Fitting an antibody to the loops of a BspA family protein

A lone cysteine sits in a loop near the start of our target, among mostly oily neighbours. The target is a bacterial leucine-rich repeat surface protein of the BspA family, possibly just one domain of it, and the binder is an antibody Fv.

The target sequence: MNSLVSCFASAESFNQPLNNWKTSNVTDMSYMFYAAKTFNNDLSGWDVTKVEKYDDFAGDLGSNSQWKDEWKPHFNKN

The starting binder: VH: EVQLLESGGGLVQPGGSLRLSCAASGFTDDFFTESWVRQAPGKGLEWVSAINVIIGESYYADSVKGRFTISRDNSKNTLYLQMNSLRAEDTAVYYCAKGDFAENYWGQGTLVTVSS VL: DIQMTQSPSSLSASVGDRVTITCRASQSVYILLNWYQQKPGKAPKLLIYAASNLQSGVPSRFSGSGSGTDFTLTISSLQPEDFATYYCQQGSVNMIRTFGQGTKVEIK

Backbone model:
């Protein structure tokens, strides 16, 4: 998979571990978790070095989201 | 040599039912979207239904909601479309498709004709 | 429900021409728009996904641009194999998809 655009968009009940995913070749994560209102798994270990686009990766999560920023992928490390 | 092969099309009267099958072979990578798209003779493409196979959620066009059901048999690597209460406007070539955000791989289509 | 309107519905062009096809959504679809090519009797083929990403194996003369409601597919120098019908498809965050009505590109 080179693109994960909107893969979990509007998946309001999805909250399964994804830490075993191989993300090193992914180039686009735009809207991947848009409105994924219950998701809160730790994705900080994802290799996102090839991700070029991630617009609204975690947009519109709502005020009740428990997904902390330190659990999100580390975009823009350089 | 990836392949998607639709079957189950044919002639059916209004109000009837058909089940379409789409057998997938040769795929070595995972994809998250499996879809049905139809095309009436001489007309454009119309999206019908999709399933996100990771989440297990199914989505339908308003024109088929309540009449069509998308489902998947993982052991056979086969996608299905159960079509009930068929109408003349459901007459089309039905394609199955597979991909991530967009449909990268398409079958050849199977013709469904709904006519008295 | 999001409607997709393509312009023009058809066009005639010569080999070597620059061809531009537009697609307008009735409300914002962000960058969540795909372009497909279809030749008579064949299944559609993906050209561009998520507004501007060129699908693997598609010639670089194809490009896509736009965001929100207005999108463009451009063929920089039309080739004989590019005479086909082109469809935009929105795949907004509500996971419902909609195709435009298509644009037929014919030889002049």
């Amino acid at each position: 998979m080179n693109s994960l655009v909107s893969c979990f968009a509007s998946a309001e009940s999805f909250n399964q571990p994804l830490n075993n995913w191989k993300t090193s070749n992914v180039t686009d994560m735009s809207y991947m978790f848009y409105a994924a209102k219950t998701f809160n798994n730790d994705l900080s270990g994802w290799d996102v070095t090839k991700v070029e686009k991630y617009d609204d990766f975690a947009g519109d999560l709502g005020s009740n989201s428990q997904w902390k920023d330190e659990w999100k992928p580390h975009f823009n490390k350089n | 040599e990836v392949q998607l092969l639709e079957s189950g099309g044919g002639l059916v009267q209004p109000g009837g039912s058909l089940r379409l099958s789409c057998a997938a072979s040769g795929f070595t990578d995972d994809f998250f979207t499996e879809s049905w798209v139809r095309q009436a003779p001489g007309k454009g493409l119309e999206w019908v239904s999709a399933i996100n196979v990771i989440i297990g959620e199914s989505y339908y066009a308003d024109s088929v909601k309540g009449r069509f059901t998308i489902s998947r048999d993982n052991s056979k690597n086969t996608l299905y479309l159960q079509m009930n209460s068929l109408r003349a406007e459901d007459t089309a070539v039905y394609y199955c498709a597979k991909g991530d955000f967009a449909e990268n791989y398409w079958g050849q289509g199977t013709l469904v004709t709904v006519s008295s | 429900d999001i409607q997709m309107t393509q312009s023009p519905s058809s066009l005639s062009a010569s080999v070597g021409d620059r061809v531009t096809i537009t697609c307008r959504a009735s409300q914002s679809v962000y960058i969540l728009l795909n372009w497909y090519q279809q030749k008579p009797g064949k299944a559609p083929k993906l050209l561009i996904y998520a507004a501007s990403n060129l699908q693997s194996g598609v010639p670089s003369r194809f490009s896509g641009s736009g965001s929100g409601t207005d999108f463009t597919l451009t063929i920089s120098s039309l080739q004989p194999e590019d005479f086909a019908t082109y469809y935009c498809q929105q795949g907004s965050v509500n996971m419902i998809r909609t195709f435009g009505q298509g644009t037929k590109v014919e030889i002049k």

No experiment stands behind what follows: structures and binding outcomes alike are predictions. Binder residues carry the prefix VH or VL and are numbered sequentially along each chain; residues without a prefix are the target's.

At the start, VH covers that cysteine, C7, along with M1, V5, F8, A11 and W21, and VH N52 hydrogen-bonds to the C7 backbone. VL meets S10, Y31, Y34 and K53. Each variant is built on the baseline, the best design so far, and compared with it.

After VH F32M + VH I54V, how well does the antibody bind? VH F32, in CDR-H1, rests on C7, and VH I54, in CDR-H2, on F8 and W21. Probably less well than before. The methionine still meets C7, but the pose shifts: the valine lies against M1, L4, C7 and W21, and VH N52 loses its hydrogen bond. The smaller side chains may fail to hold the original seating.

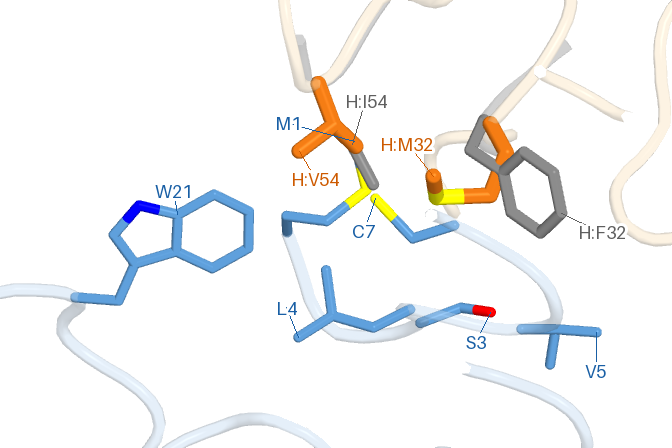
VH F32M + VH I54V near C7 and W21, with the old binder laid onto the new pose; old side chains are gray, new ones orange and target residues blue. In every panel, a dashed line is a polar contact in that particular model; the description keeps to bonds found in a majority of the models.

If you tried VH I54V + VH I55F, what would you anticipate? These neighbouring isoleucines share F8, with VH I54 also touching W21 and VH I55 touching A11. A large decline is predicted. No reliable binding arrangement emerges. Shrinking one side chain while enlarging the next may spoil their joint fit around F8.

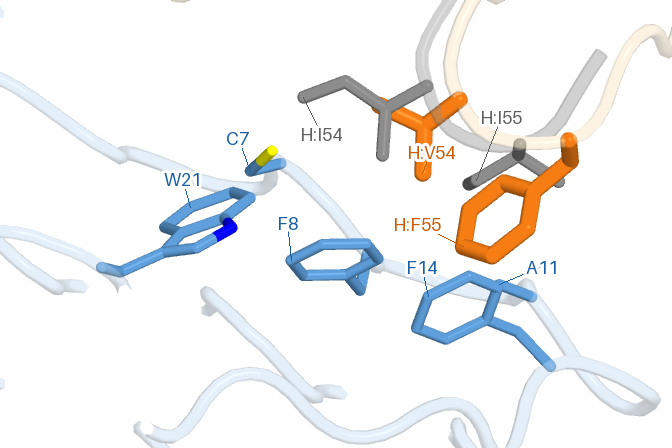
VH I54V + VH I55F laid onto the baseline pose, near F8, A11 and W21.

Is VH F32Y + VH I55F good news or bad? The old residues cover C7, and F8 and A11, respectively. Very bad news for predicted binding. The tyrosine touches L4 and C7 and hydrogen-bonds to the V5 backbone, while the phenylalanine meets F8 and F14 but not A11. These reasonable-looking contacts do not explain the drop, though both variants with VH I55F fare badly.

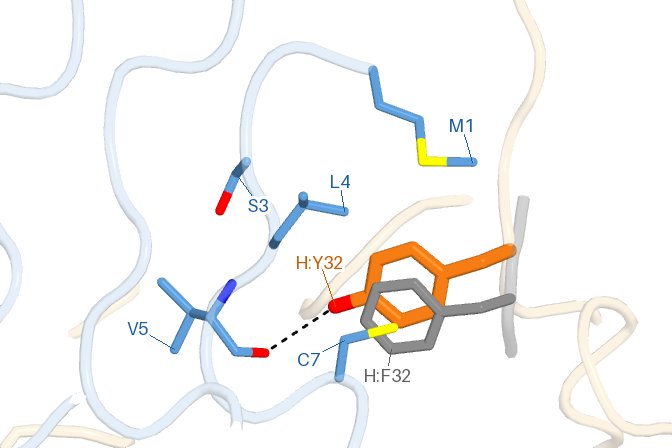
VH F32Y beside L4, V5 and C7.

Say we engineer in VH F31V + VL L32I, where VH F31 grazes M1 and VL L32, in CDR-L1, lies against Y31. Gain, loss or no real change? A large computed loss. The valine makes no lasting contact, and the isoleucine only skims A9. The pose moves, breaking the hydrogen bonds of VH N52 and VL N53. Isoleucine branches closer to the backbone than leucine, which may suit Y31 poorly.

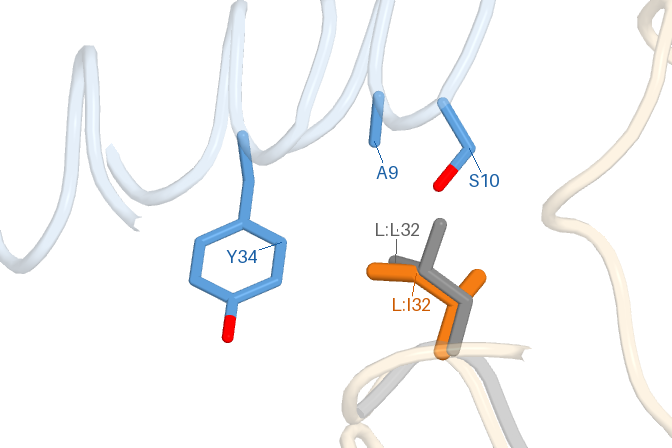
VL L32I near A9, S10 and Y34, with the old binder laid onto the new pose.

What's the likely effect of VH F32L + VL V93S? VH F32 covers C7, while VL V93, in CDR-L3, leans on Y34 and hydrogen-bonds to S10 through its backbone. Likely a large loss, with no dependable pose. Serine could keep a backbone bond, so reduced nonpolar surface at both positions is the more plausible cause.

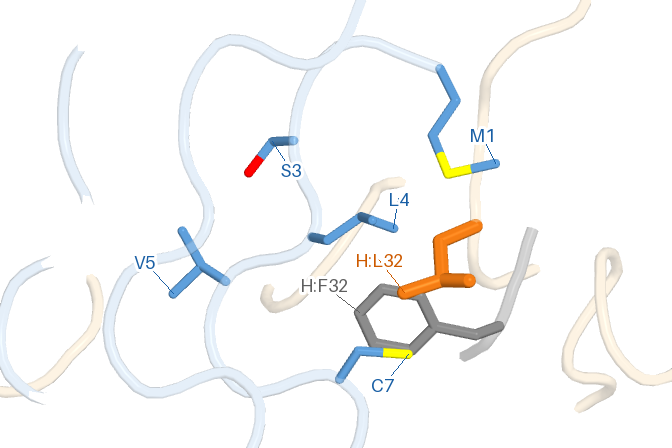
VH F32L near L4, V5 and C7.

VH I54 sits against F8 and W21, and VH F101, in CDR-H3, against V5. How well does the antibody bind after VH I54T + VH F101V? Probably far less well. Its placement becomes uncertain. Threonine brings a hydroxyl to an aromatic patch, and valine has much less reach than phenylalanine; either could be responsible.

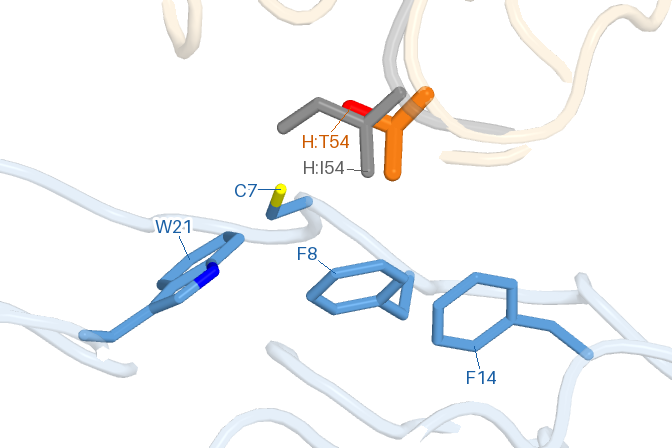
VH I54T laid onto the baseline pose, near F8, F14 and W21.

What would you expect from VH D100G + VL Y30G? The aspartate touches M1, and the tyrosine stacks against Y31 and hydrogen-bonds to Y34. Essentially no predicted change. The glycines merely brush M1 and Y31, while VH F31 settles onto M1. Either both side chains are dispensable, or a gain at one position offsets a loss at the other.

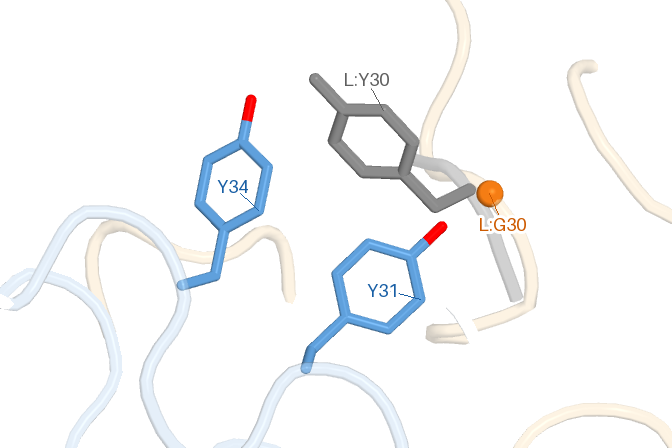
VL Y30G beside Y31 and Y34.

Would VL Y30I + VL S52Y be welcome or unwelcome? VL Y30 engages Y31 and Y34, and VL S52, in CDR-L2, is just within reach of K53. Very unwelcome, by prediction. No convincing complex forms. Since glycine was tolerated in the previous pair, losing the tyrosine seems an insufficient explanation; isoleucine's branched shape or the new bulk near K53 may interfere.

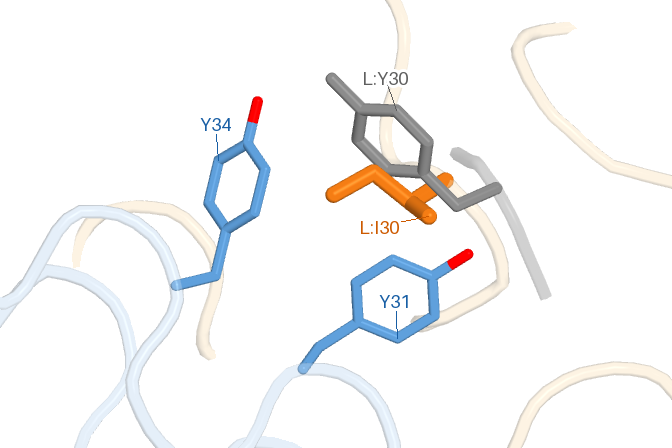
VL Y30I beside Y31 and Y34.

Suppose we make VL L32W + VL Y49F, changing the leucine on Y31 and a framework tyrosine that grazes S3. Gain, loss or neither? A large modelled loss, without a trustworthy pose. Tryptophan may be too big for the leucine's place, although the missing tyrosine hydroxyl could also contribute.

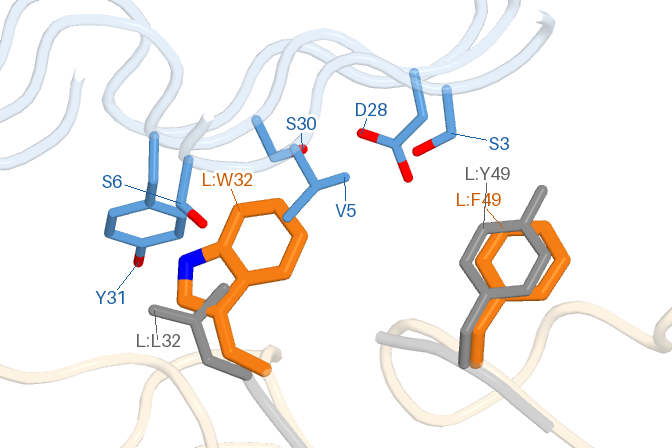
VL L32W + VL Y49F laid onto the baseline pose, near S3 and Y31.

What is VH F101L + VL N53D likely to do? VH F101 covers V5, and VL N53 hydrogen-bonds to K53. Likely weaken binding. Leucine still meets V5, while the aspartate loses the bond to K53 and sits near the similarly charged D28. Leucine may cover V5 less well than a ring does; whether the charge matters cannot be told from this pair.

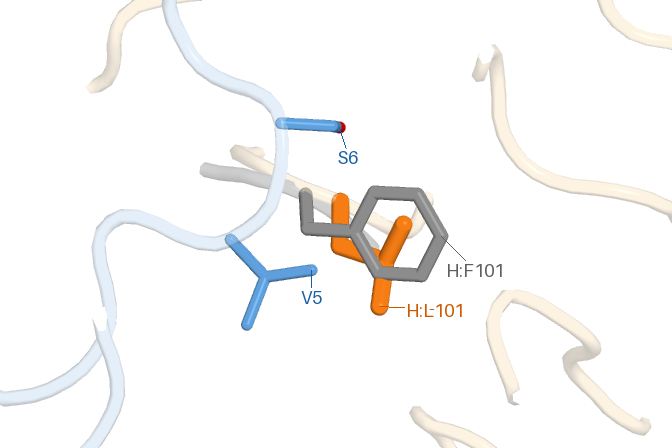
VH F101L beside V5 and S6.

After VH F101K + VL A50G, how does binding compare? The phenylalanine rests on V5, and the alanine has no consistent target contact. It is probably weaker. Lysine only skims S3 and V5, the glycine makes no steady contact either, and VH D100 leaves M1. A flexible, charged chain seems a poor substitute for a ring on this nonpolar spot.

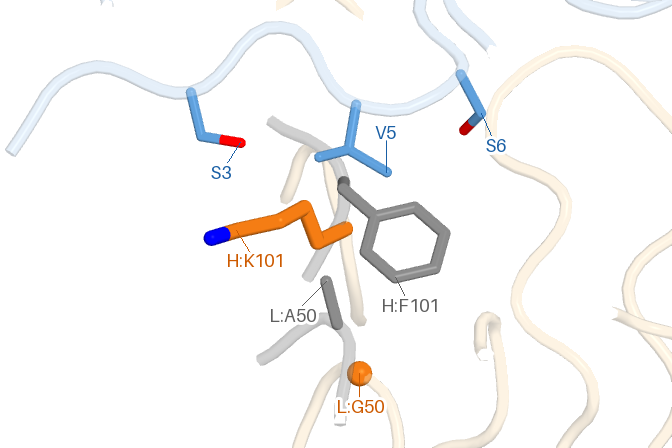
VH F101K + VL A50G near S3, V5 and S6.

If you tried VH D100I + VL Y49R, replacing residues that touch M1 and graze S3, what would follow? A steep predicted decline. Isoleucine reaches C7 and arginine reaches V5, but the pose shifts. VH F101 trades V5 for S6, VH N52 loses its bond to C7, and VL Y30 leaves Y31. The new contacts appear to displace more useful ones.

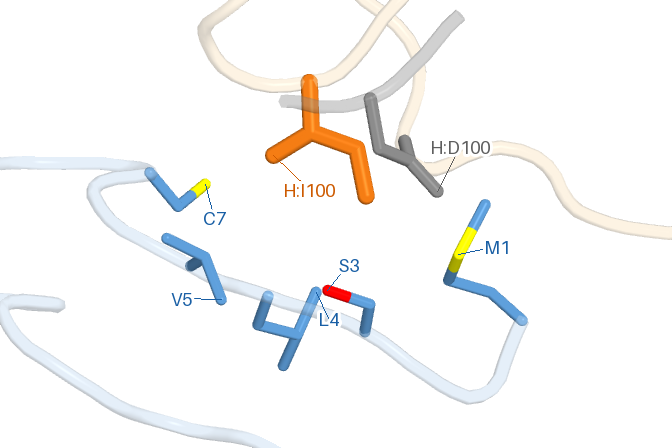
VH D100I near M1, V5 and C7.

Is VH F101W + VL L32T good or bad for binding? The old residues lie on V5 and Y31, respectively. Very bad, according to the prediction, and no pose is credible. Tryptophan may crowd V5, while threonine offers Y31 less nonpolar surface. All three pairs that replace VL L32 have now fared poorly.

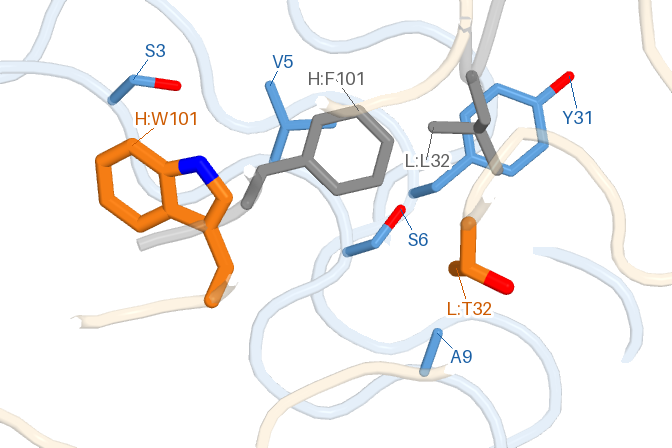
VH F101W + VL L32T near V5, S6 and Y31.

Say we introduce VL Y30R + VL Y49Q. The first tyrosine contacts Y31 and hydrogen-bonds to Y34; the second hardly reaches S3. Gain, loss or no real change? A predicted gain. Arginine preserves both interactions, glutamine hydrogen-bonds to S3, and VH F101 extends onto S6, though VH D100 leaves M1. Arginine's long stem and polar tip plausibly suit the two target tyrosines, but the credit belongs to the pair. Both replacements enter the baseline.

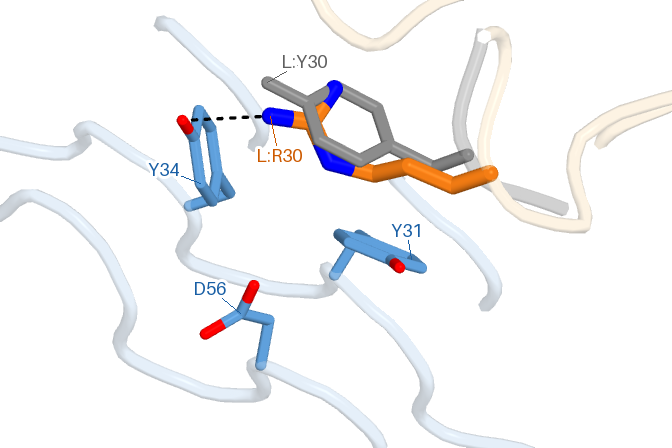
VL Y30R near Y31, Y34 and D56.

What's the likely effect of VH I55N + VL N53Y? In the new baseline, VH I55 touches F8, A11 and F14, and VL N53 hydrogen-bonds to D28 and K53. Likely a large loss. The antibody finds no well-defined position. A polar amide on an oily patch and a bulky ring in a small polar site are both plausible culprits.

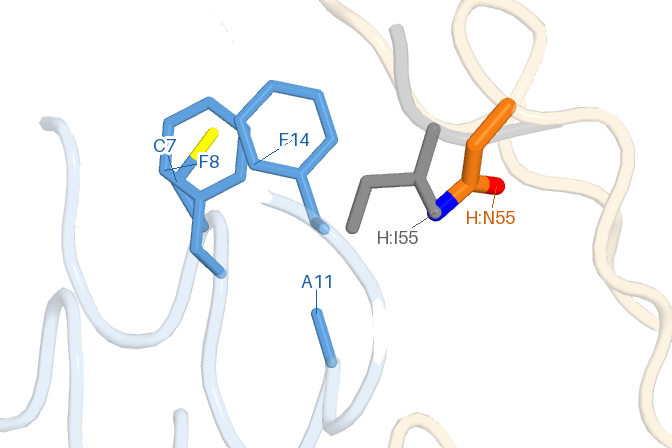
VH I55N laid onto the baseline pose, near F8, A11 and F14.

VH F101 now spans V5 and S6, and VL N94 lightly touches S10. How well does the antibody bind after VH F101V + VL N94H? Probably much less well, again with no reliable pose. Both variants containing VH F101V end this way despite different partners, which suggests that valine is too short here.

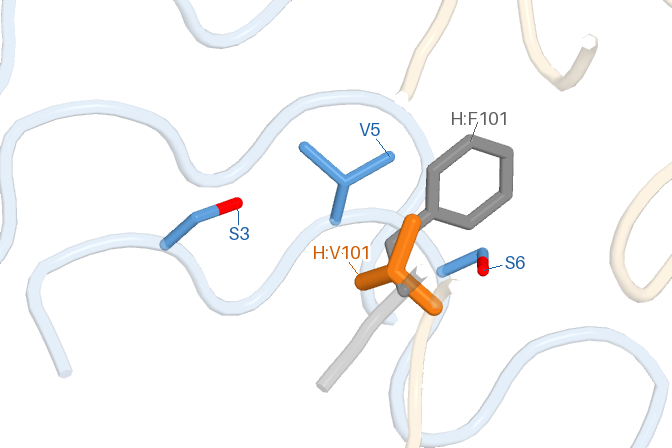
VH F101V near S3, V5 and S6.

What would you anticipate from VH F101M + VL R30M? The phenylalanine covers V5 and S6, and the arginine lies on Y31 and hydrogen-bonds to Y34. A large computed decline. The VH methionine keeps only V5; the VL methionine touches both tyrosines without the hydrogen bond. VL V93 also trades Y31 for A9. Given its history, losing the VH F101 ring is a likely contributor.

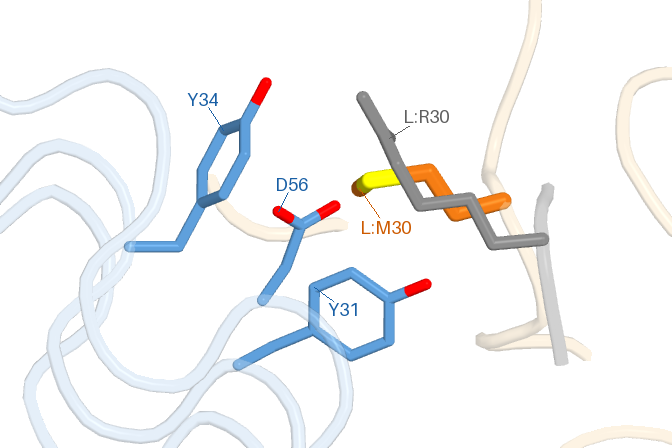
VL R30M near Y31, Y34 and D56.

Is VH D100G + VL N53E good news or bad? VH D100 now only grazes S3, while VL N53 hydrogen-bonds to D28 and K53. Good news for predicted binding. Glycine brushes M1, and VH F31 settles onto M1, as in the earlier variant with VH D100G. Glutamate lies against D28 despite their like charges, and the asparagine's bonds disappear, as do the VL Q49 bond to S3 and the VH F101 contact with S6. Making room for VH F31 may help, but the contacts do not fully explain the gain. Both replacements are kept.

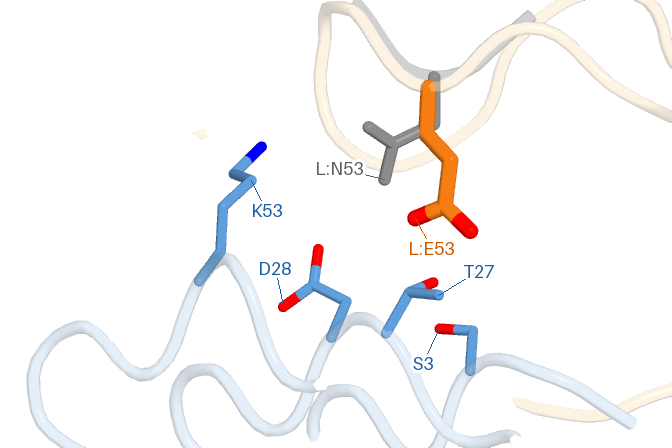
VL N53E near T27, D28 and K53.

The best design overall thus carries VH D100G + VL Y30R + VL Y49Q + VL N53E. It is predicted to bind far better than the start, with a confidently modelled interface.

Its sequence: VH: EVQLLESGGGLVQPGGSLRLSCAASGFTDDFFTESWVRQAPGKGLEWVSAINVIIGESYYADSVKGRFTISRDNSKNTLYLQMNSLRAEDTAVYYCAKGGFAENYWGQGTLVTVSS VL: DIQMTQSPSSLSASVGDRVTITCRASQSVRILLNWYQQKPGKAPKLLIQAASELQSGVPSRFSGSGSGTDFTLTISSLQPEDFATYYCQQGSVNMIRTFGQGTKVEIK

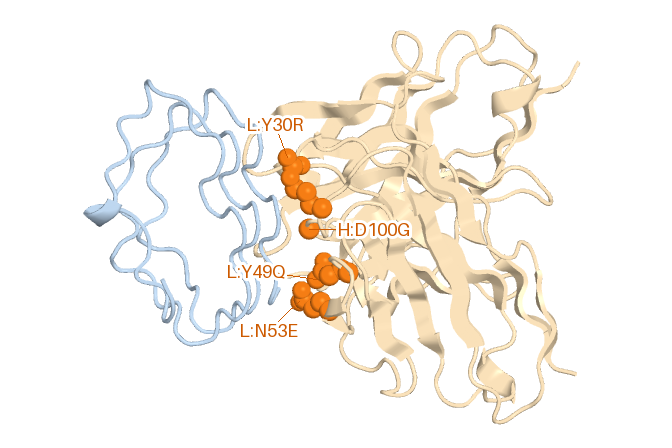
The final complex, with the target pale blue, the binder pale orange and side chains that differ from the start as orange spheres.

So what does this target want? The predictions favor closely fitted nonpolar side chains over its first loops: VH F32 on L4 and C7, VH I54 and VH I55 over F8, A11, F14 and W21, and VH F101 on V5. On the other side, VL I31, VL L32 and VL V93 cover Y31, with the valine also on Y34. Hydrogen bonds from VH N52 to the C7 backbone and from the VL V93 backbone to S10 complete the core.

The edges allow more freedom. The predictions favor glycine at VH 100, with VH F31 on M1, and at VL 30 an arginine that can both lie along the tyrosines and hydrogen-bond to Y34. Glutamine at VL 49 and glutamate at VL 53 belong to favored pairs, though neither shows a hydrogen bond in the final model. Every replacement came with a partner, so individual roles remain inferences.

The predictions disfavor resizing the nonpolar core or making it polar, especially at VH F101, where smaller, larger and charged substitutes all appear only in poorer variants. They also disfavor new contacts bought by shifting the pose: each time that happens, VH N52 loses its hold on C7 and predicted binding falls.